Substitutions in a minibinder against an Oliverunavirus putative tail fiber protein

The starting design was a 79-residue minibinder that laid two helices across strands and loops of a putative tail fiber protein from Oliverunavirus. The target sequence may represent just one domain of that protein. None of these binders was made or assayed, and all structures and binding effects are predictions.

Target sequence: MKLSELFSQLSMGELSNLAMSNEGDGTIMDKWKGKLVVNINSALLAIYSRFELLSKDVLIELSGNRTLYPLEARFAEMNDDSAEIERFIKDGLHDKFTDDVIQITSVQDFTGYQFPINDVEHQYSLFTPQPHVLQVPRPKLGVALSVGYRARHPVIKWDITDNERENQEIILPFFFEDALHNYVAAKVFSSMTGQEHVAKSQELMSYYELNCVNIEDKDLASQTISTTNTVFHKRGFI

Starting design: SEKLEMLKEALYLRKSFEKNFKKAMKDKEEEFQDFLKNRGPKDPEEDRRRHEEEMEENRRDFAEMLEGFMRVNLQKIAQ

Here is the predicted structure of the unmutated complex.
């Protein structure tokens, strides 16, 4: 759905009694839209962290001297930052690596061998000391690994100079829409003063949790994983 | 034109791998020369032999990786 549609849904729904919603008429006052985008990004991150909705992969090039490989945009080949940093993340110009990694899920070499991860008893095991950091205990010079990871939803940007900013796409299966609404509204009420708003925030968060549990019980998210995994099919492994 | 973009990215990444490998091999040679100079090797012929074997193995492994990378990418582009 588009960001404009989400604003309309919130105005007529969970935020309808607030001044920003113009008596629930399907509009949000412009001065509040930027703050709502902050909460929308928070909600999308929470949902994408809880459910594997987007899987990506990227190539990294090992060096003989480095054992820790943080999957951060500053280490990407296509990053235009002029810092003198080793660029071990081999992304493409048309698919630049961004700071969107939630958790590393798999690692394989060019033969298709899947490395064990966090198995201290396995001689070939790699490790993740942080969710986005790959540790290669014995890096072989010139070897490339394909690292699969769970990615967050693209950040919704609120640029006042962009006349098309409300046309930004929210990529979310429709059965998450109630969870999204409840989480965003809970965040809005949590920032307001008064016990009534704290209580409303807690109520909405409980509905969000119920939405997520129901989705997990039906296994809907795992059945809808149509990954946008571009590296296995674009950059040459498997 | 999508096929052309895929080819451009594969060729760019190949060039990046080659550049970085050449630099890493040069750095490794410099480290070895510093080792010989600063520590006074007990058996310099054996140390040179081990170093040369390692360097050749690295070149061989890199060539295999690069060939595999290009083969898979060219197969994808042909589809």
């Amino acid at each position: 759905m588009k960001l404009s549609e989400l604003f309309s849904q919130l105005s007529m729904g969970e935020l309808s009694n607030l001044a920003m919603s113009n008596e629930g008429d399907g509009t949000i006052m412009d001065k509040w839209k930027g703050k709502l985008v902050v909460n929308i990004n928070s909600a999308l991150l929470a949902i994408y962290s809880r459910f594997e909705l987007l899987s990506k992969d990227v190539l990294i090039e090992l060096s003989g001297n480095r054992t820790l490989y943080p999957l951060e945009a500053r280490f990407a080949e296509m990053n235009d930052d002029s810092a003198e940093i080793e660029r071990f993340i081999k992304d493409g110009l048309h698919d630049k690596f961004t700071d969107d990694v939630i958790q590393i899920t798999s690692v394989q070499d060019f033969t298709g061998y899947q490395f064990p991860i966090n198995d201290v008893e396995h001689q070939y095991s790699l490790f993740t000391p942080q969710p986005h950091v790959l540790q290669v205990p014995r890096p072989k010079l010139g070897v490339a690994l394909s690292v699969g990871y769970r990615a967050r939803h693209p950040v919704i940007k609120w640029d006042i100079t962009d006349n098309e900013r409300e046309n930004q796409e929210i990529i979310l299966p429709f059965f998450f829409e109630d969870a999204l609404h409840n989480y965003v509204a809970a965040k809005v009420f949590s920032s307001m003063t008064g016990q009534e708003h704290v209580a409303k925030s807690q109520e909405l968060m409980s509905y969000y949790e119920l939405n997520c549990v129901n989705i997990e019980d039906k296994d809907l998210a795992s059945q809808t994983i149509s990954t946008t995994n571009t590296v296995f099919h674009k950059r040459g492994f498997i | 034109s999508e096929k052309l973009e895929m080819l451009k990215e594969a060729l760019y990444l190949r060039k990046s791998f080659e550049k970085n490998f050449k630099k890493a091999m040069k750095d490794k040679e410099e480290e070895f020369q510093d080792f010989l100079k600063n520590r006074g090797p007990k058996d310099p012929e054996e140390d040179r032999r081990r170093h040369e074997e390692e360097m050749e193995e690295n070149r061989r492994d890199f060539a295999e990786m690069l060939e595999g990378f290009m083969r898979v990418n060219l197969q994808k582009i042909a589809q």

Along binder helix 1, E5 and E9 met target H94, Y12 lay against target E77 and M78, and L13 rested on target K90. Binder F17 covered target L59, E61, K90 and A144, flanked by hydrogen bonds from binder S16 and N20. Farther along, binder F21 and A24 reached target G142 and L141, respectively.

On binder helix 2, E57 and D61 formed salt bridges with target K140, N58 touched target L141, and F62 lay over target G142. Binder M65 sat against target F110 and A144, F69 against target L59, and K76 against target K234. Each step was made from, and compared with, the best design so far, called the incumbent. All substitutions were in the binder.

Step 1. Y12K, N58D and V72H together reduced predicted binding. Tyrosine 12 had rested against target E77 and M78, N58 against target L141, and V72 had grazed target G236, F237 and I238. The variant could not be placed reliably on the target. Losing an aromatic ring or putting a charge beside a leucine could have been costly, but the effects were not separable.

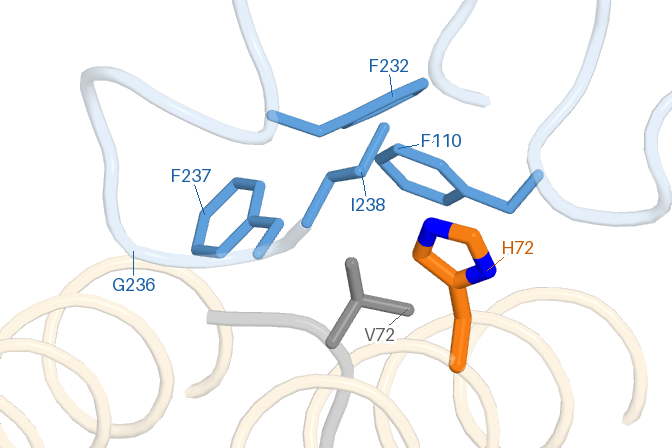
V72H is shown near target F110, F232, G236, F237 and I238, with the old side chain in gray, the new one in orange and target residues in blue. Here and below, any dashes link polar atoms that lie close in one sampled model; the text counts only contacts that most of the models share.

Step 2. R39K left predicted binding essentially unchanged. This position lay in the binder's loop, where neither arginine nor lysine kept a contact with the target. A swap that preserved charge away from the interface presumably had little to alter, and it was not retained.

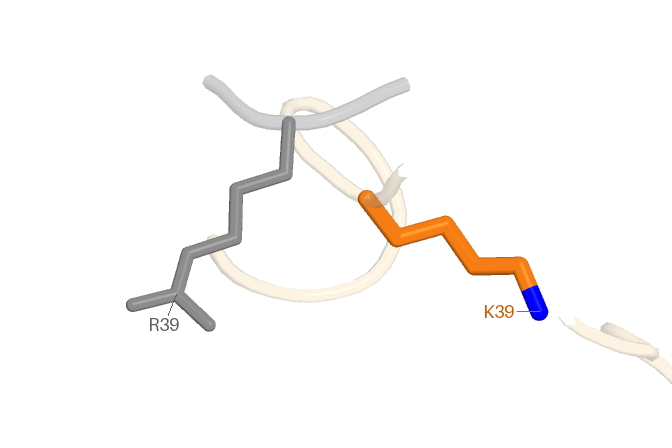
R39K is shown, with no target residue near enough to be drawn.

Step 3. The combination of L13Q, E57L and E64L ranked worse. It replaced the leucine lying on target K90, removed the carboxylate paired with target K140, and changed a residue that only skimmed target F110. No dependable bound model emerged, so the loss could not be traced to a particular contact.

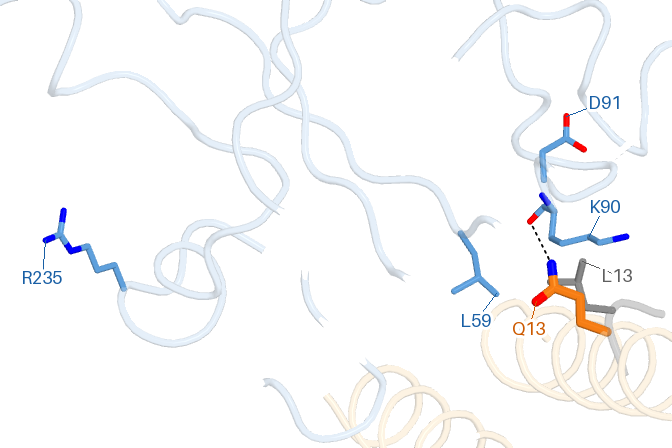
L13Q is shown with target L59, K90, D91 and R235.

Step 4. E5S ranked about level with the incumbent. Glutamate had both hydrogen-bonded to target H94 and leaned against it, whereas the shorter serine kept only the hydrogen bond. The extra packing apparently contributed little. E5 was kept.

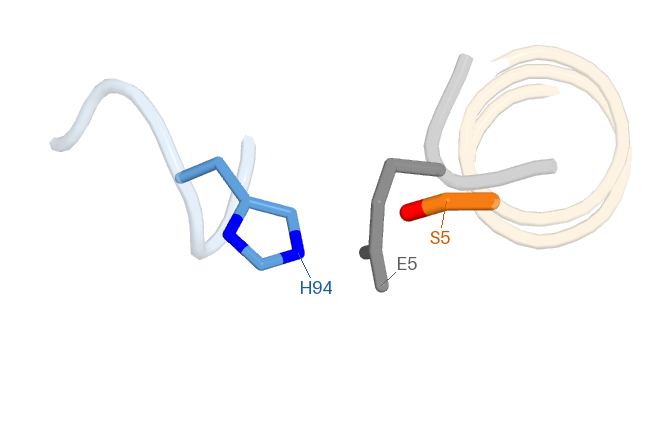
E5S is shown beside target H94.

Step 5. K76E was expected to reduce affinity. The lysine had lain against target K234, and with glutamate the binding arrangement became uncertain. A negative charge might seem suited to a neighboring lysine, so the old contact did not readily explain the result. The starting design remained the incumbent.

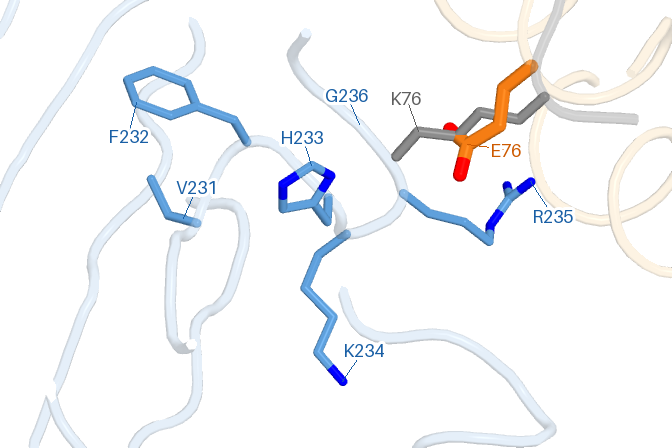
K76E is shown with the target segment from V231 to G236.

Step 6. M65F produced a large predicted gain. Methionine had contacted target F110 and A144, and phenylalanine kept both while also reaching target V143 and F237. Its broad, rigid ring probably filled this hydrophobic patch more completely than the flexible methionine. Elsewhere, binder N20 gained packing against target E61, M25 met target L141, and K76 hydrogen-bonded to the backbone of target F237. Binder E9 lost its packing against target G92 and H94, and E57 lost its salt bridge to target K140, evidently at a tolerable cost. This variant became the incumbent.

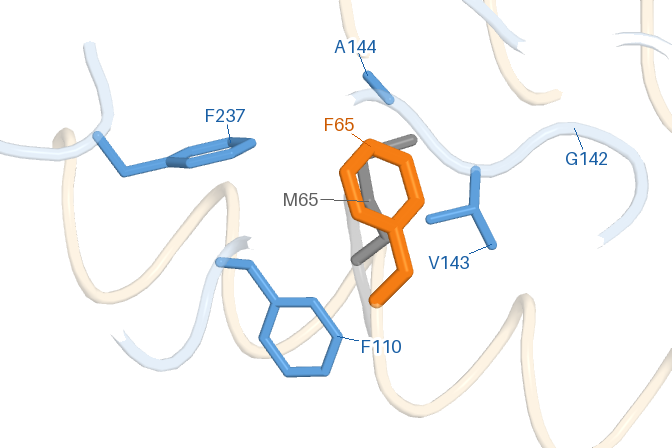
M65F is shown among target F110, G142, V143, A144 and F237.

Step 7. F17M reduced predicted binding. In the new incumbent, the ring spanned target strand residues E61 and A144, while methionine touched only E61. Hydrophobic character alone seemed insufficient here, perhaps because it took the width of a ring to cover both.

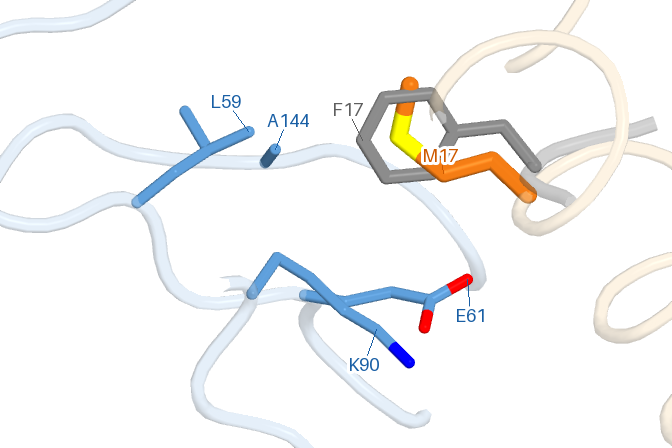
F17M is shown with target L59, E61, K90 and A144.

Step 8. F17V, N58V and D61E together ranked far worse. Binder F17 had covered target E61 and A144, with N58 on target L141 and D61 on target K140. The variant had no trustworthy placement. A valine too short to replace the ring would fit with step 7, although the other substitutions may have added to the loss.

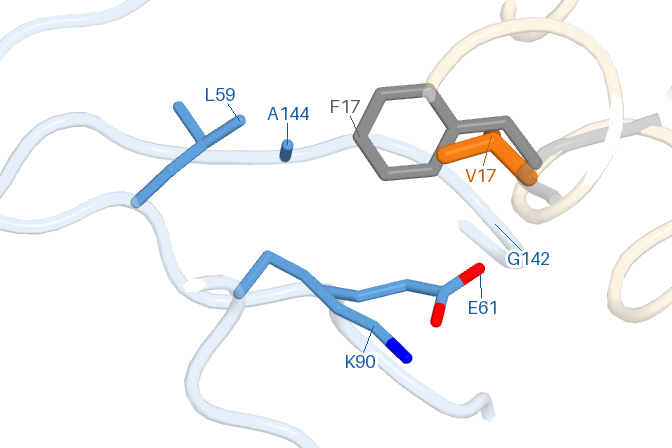
F17V is shown with target L59, E61, K90, G142 and A144, with the variant laid onto the earlier design's pose.

Step 9. E31H gave a predicted loss. Glutamate had only brushed target N65, and histidine held no persistent target contact, while binder L13 picked up packing against target R235. These small changes did not explain the outcome.

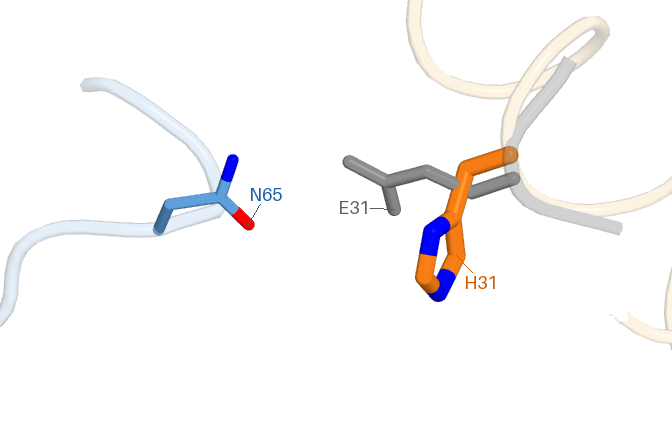
E31H is shown near target N65.

Step 10. With K28E, F65N and Q75R, predicted binding was greatly reduced. Binder K28 had made only glancing contact with target L141, and Q75 had no stable partner, but F65 had engaged target F110, V143, A144 and F237. The new complex was too uncertain to interpret. A small polar amide in that hydrophobic patch was the likeliest cause, though F65N was not tried alone.

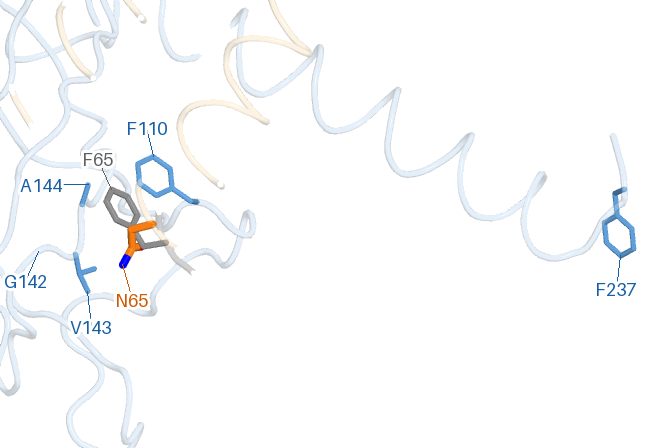
F65N is shown with target F110, G142, V143, A144 and F237.

Step 11. F21V was expected to reduce affinity sharply. The phenylalanine had rested on target L141, and the valine variant found no convincing position on the target. Valine is also nonpolar, but it is short and branches close to the backbone, so it probably could not span the distance to this loop.

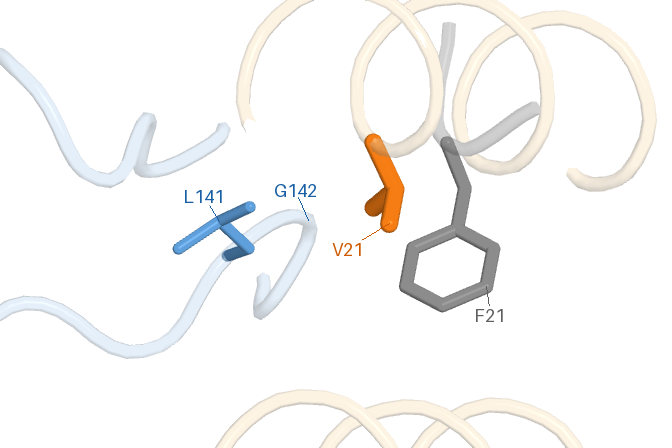
F21V is shown beside target L141 and G142.

Step 12. N58M, F62Y and E64F brought a large predicted loss. The original residues had contacted target L141, G142 and F110, respectively, and their replacements could not be located with confidence. Tyrosine's added hydroxyl may have fitted poorly against the glycine, but the other changes were not ruled out.

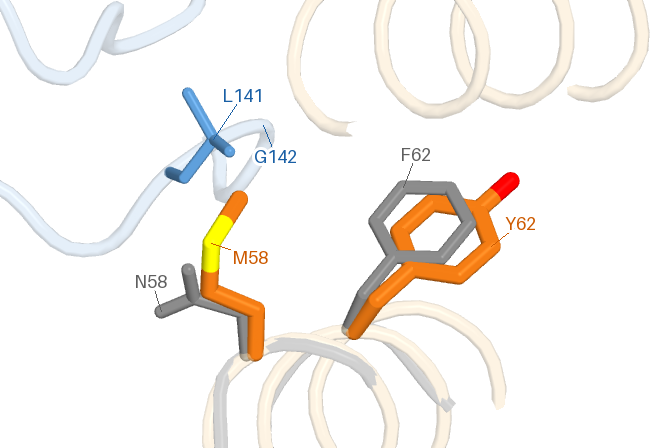
F62Y and N58M are shown near target L141 and G142, with the variant laid onto the earlier design's pose.

Step 13. F62M on its own ranked far worse. The ring had lain over target G142, and methionine yielded no reliable complex. Because glycine has no side chain, it leaves backbone exposed for a flat ring to cover, and a flexible chain may have been a poor replacement. The ring might also have helped hold the binder's helices together.

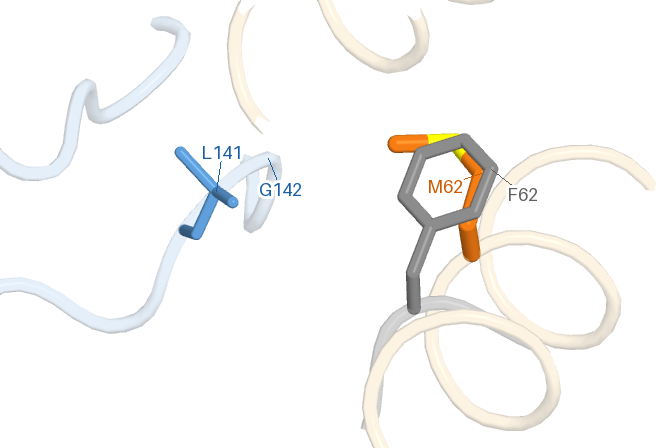
F62M is shown with target L141 and G142.

Step 14. N58Q, E64R and K76E strongly reduced predicted binding. Binder N58 had touched target L141, and E64 had touched target F110. Binder K76 had hydrogen-bonded to the backbone of target F237 and I238 while resting against I238. The variant's contacts were unresolved, but glutamate cannot donate hydrogen bonds to backbone carbonyls as lysine can. Given its loss alone in step 5, K76E plausibly contributed.

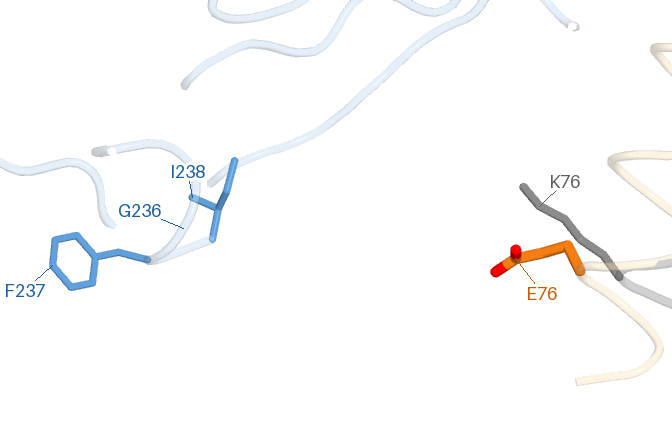
K76E is shown with target G236, F237 and I238.

Step 15. The variant carrying L13W, E64I and N73L ranked far worse. Leucine 13 had only skimmed target K90 and I238, whereas tryptophan pressed against target K90, D91 and F237. Position 64 loosened its contact with target F110, and position 73 shifted from target I238 to F237. Binder F69 gained target L59 and K76 gained target F232 and H233, while V72 lost target F237. The bulky tryptophan may have disturbed the fit, but the contacts gave no clear cause. Added packing did not guarantee better predicted binding.

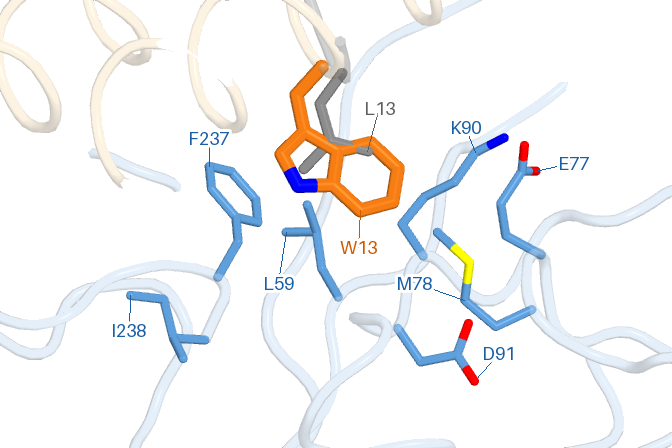
L13W is shown among target L59, E77, M78, K90, D91, F237 and I238.

Step 16. A10V, Y12R and N73M together improved predicted binding. Tyrosine 12 had hydrogen-bonded to target E77, and arginine instead formed a salt bridge with it and a hydrogen bond to the backbone of target D91. Position 10 had no lasting target contact before or after, and position 73 exchanged packing on target I238 for a light touch on G236. Binder F69 gained target L59, while K76 lost its hydrogen bond to the target F237 backbone and its packing on I238. A long, positive side chain beside acidic loops offered the most plausible explanation, but no variant isolated Y12R. The lysine in step 1 had also been positive, although it came with different substitutions and lacked arginine's broad hydrogen-bonding group. All three substitutions entered the incumbent.

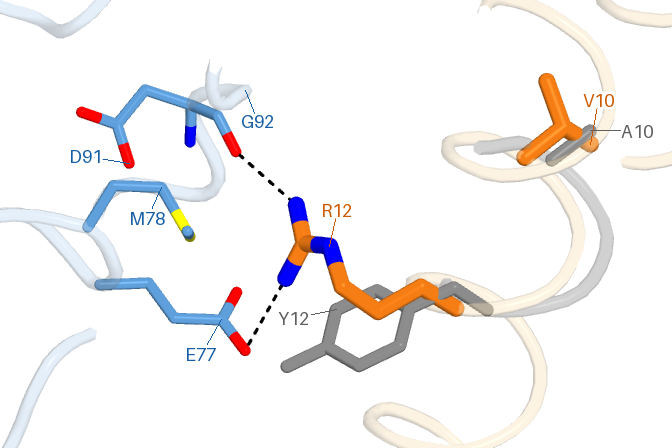
Y12R and A10V are shown with target E77, M78, D91 and G92.

Step 17. E5Y made no appreciable difference to predicted binding. Tyrosine lay against target H94 as glutamate had, while binder F69 lost contact with target L59 and V72 with target F237. Together with step 4, this suggested that position 5 tolerated quite different side chains. The substitution was not carried forward.

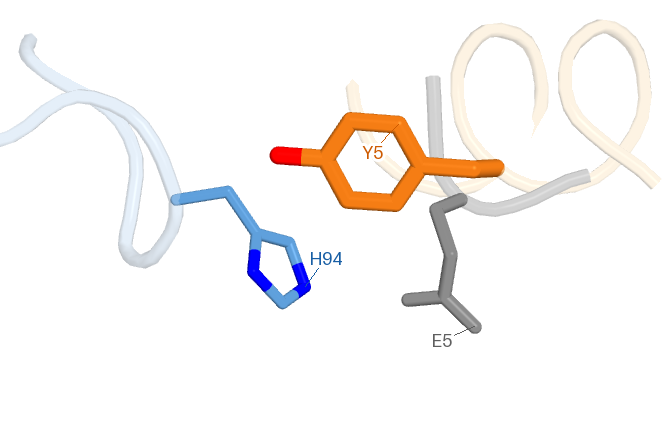
E5Y is shown next to target H94.

The best design overall was the incumbent from step 16, which carried A10V, Y12R, M65F and N73M. It ranked far better than the starting design, and its interface was predicted with confidence.

Final design: SEKLEMLKEVLRLRKSFEKNFKKAMKDKEEEFQDFLKNRGPKDPEEDRRRHEEEMEENRRDFAEFLEGFMRVMLQKIAQ

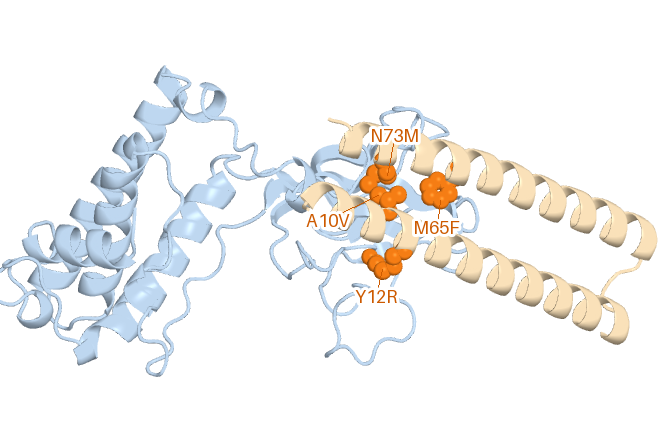
The whole final complex is shown with the target in pale blue, the binder in pale orange and the side chains that differ from the start as orange spheres.

Against this target, the predictions favored a binder face rich in phenylalanine, covering target L141 to A144 and their neighbors. The clearest gain came from binder F65, in the patch formed by target F110, V143 and A144. Single substitutions also supported binder F21 on target L141, F62 over target G142 and, less strongly, F17 across target E61 and A144. Methionine ranked below phenylalanine at positions 17, 62 and 65, as did valine at 21, suggesting that size and shape mattered along with hydrophobicity.

Around that core, the predictions favored lysine over glutamate at binder position 76, where it could reach backbone near the end of the target chain, at G236 in the final model. Binder R12, facing target E77 and D91, was favored in company with V10 and M73. Binder positions 5 and 39 tolerated the changes tried, whereas E31 was preferred to histidine for no evident reason. Positions 13, 58 and 64 changed only within losing combinations, so their own preferences remained open. Above all, the predictions argued against trading the core rings for smaller or more flexible side chains, and against reversing the charge at binder position 76.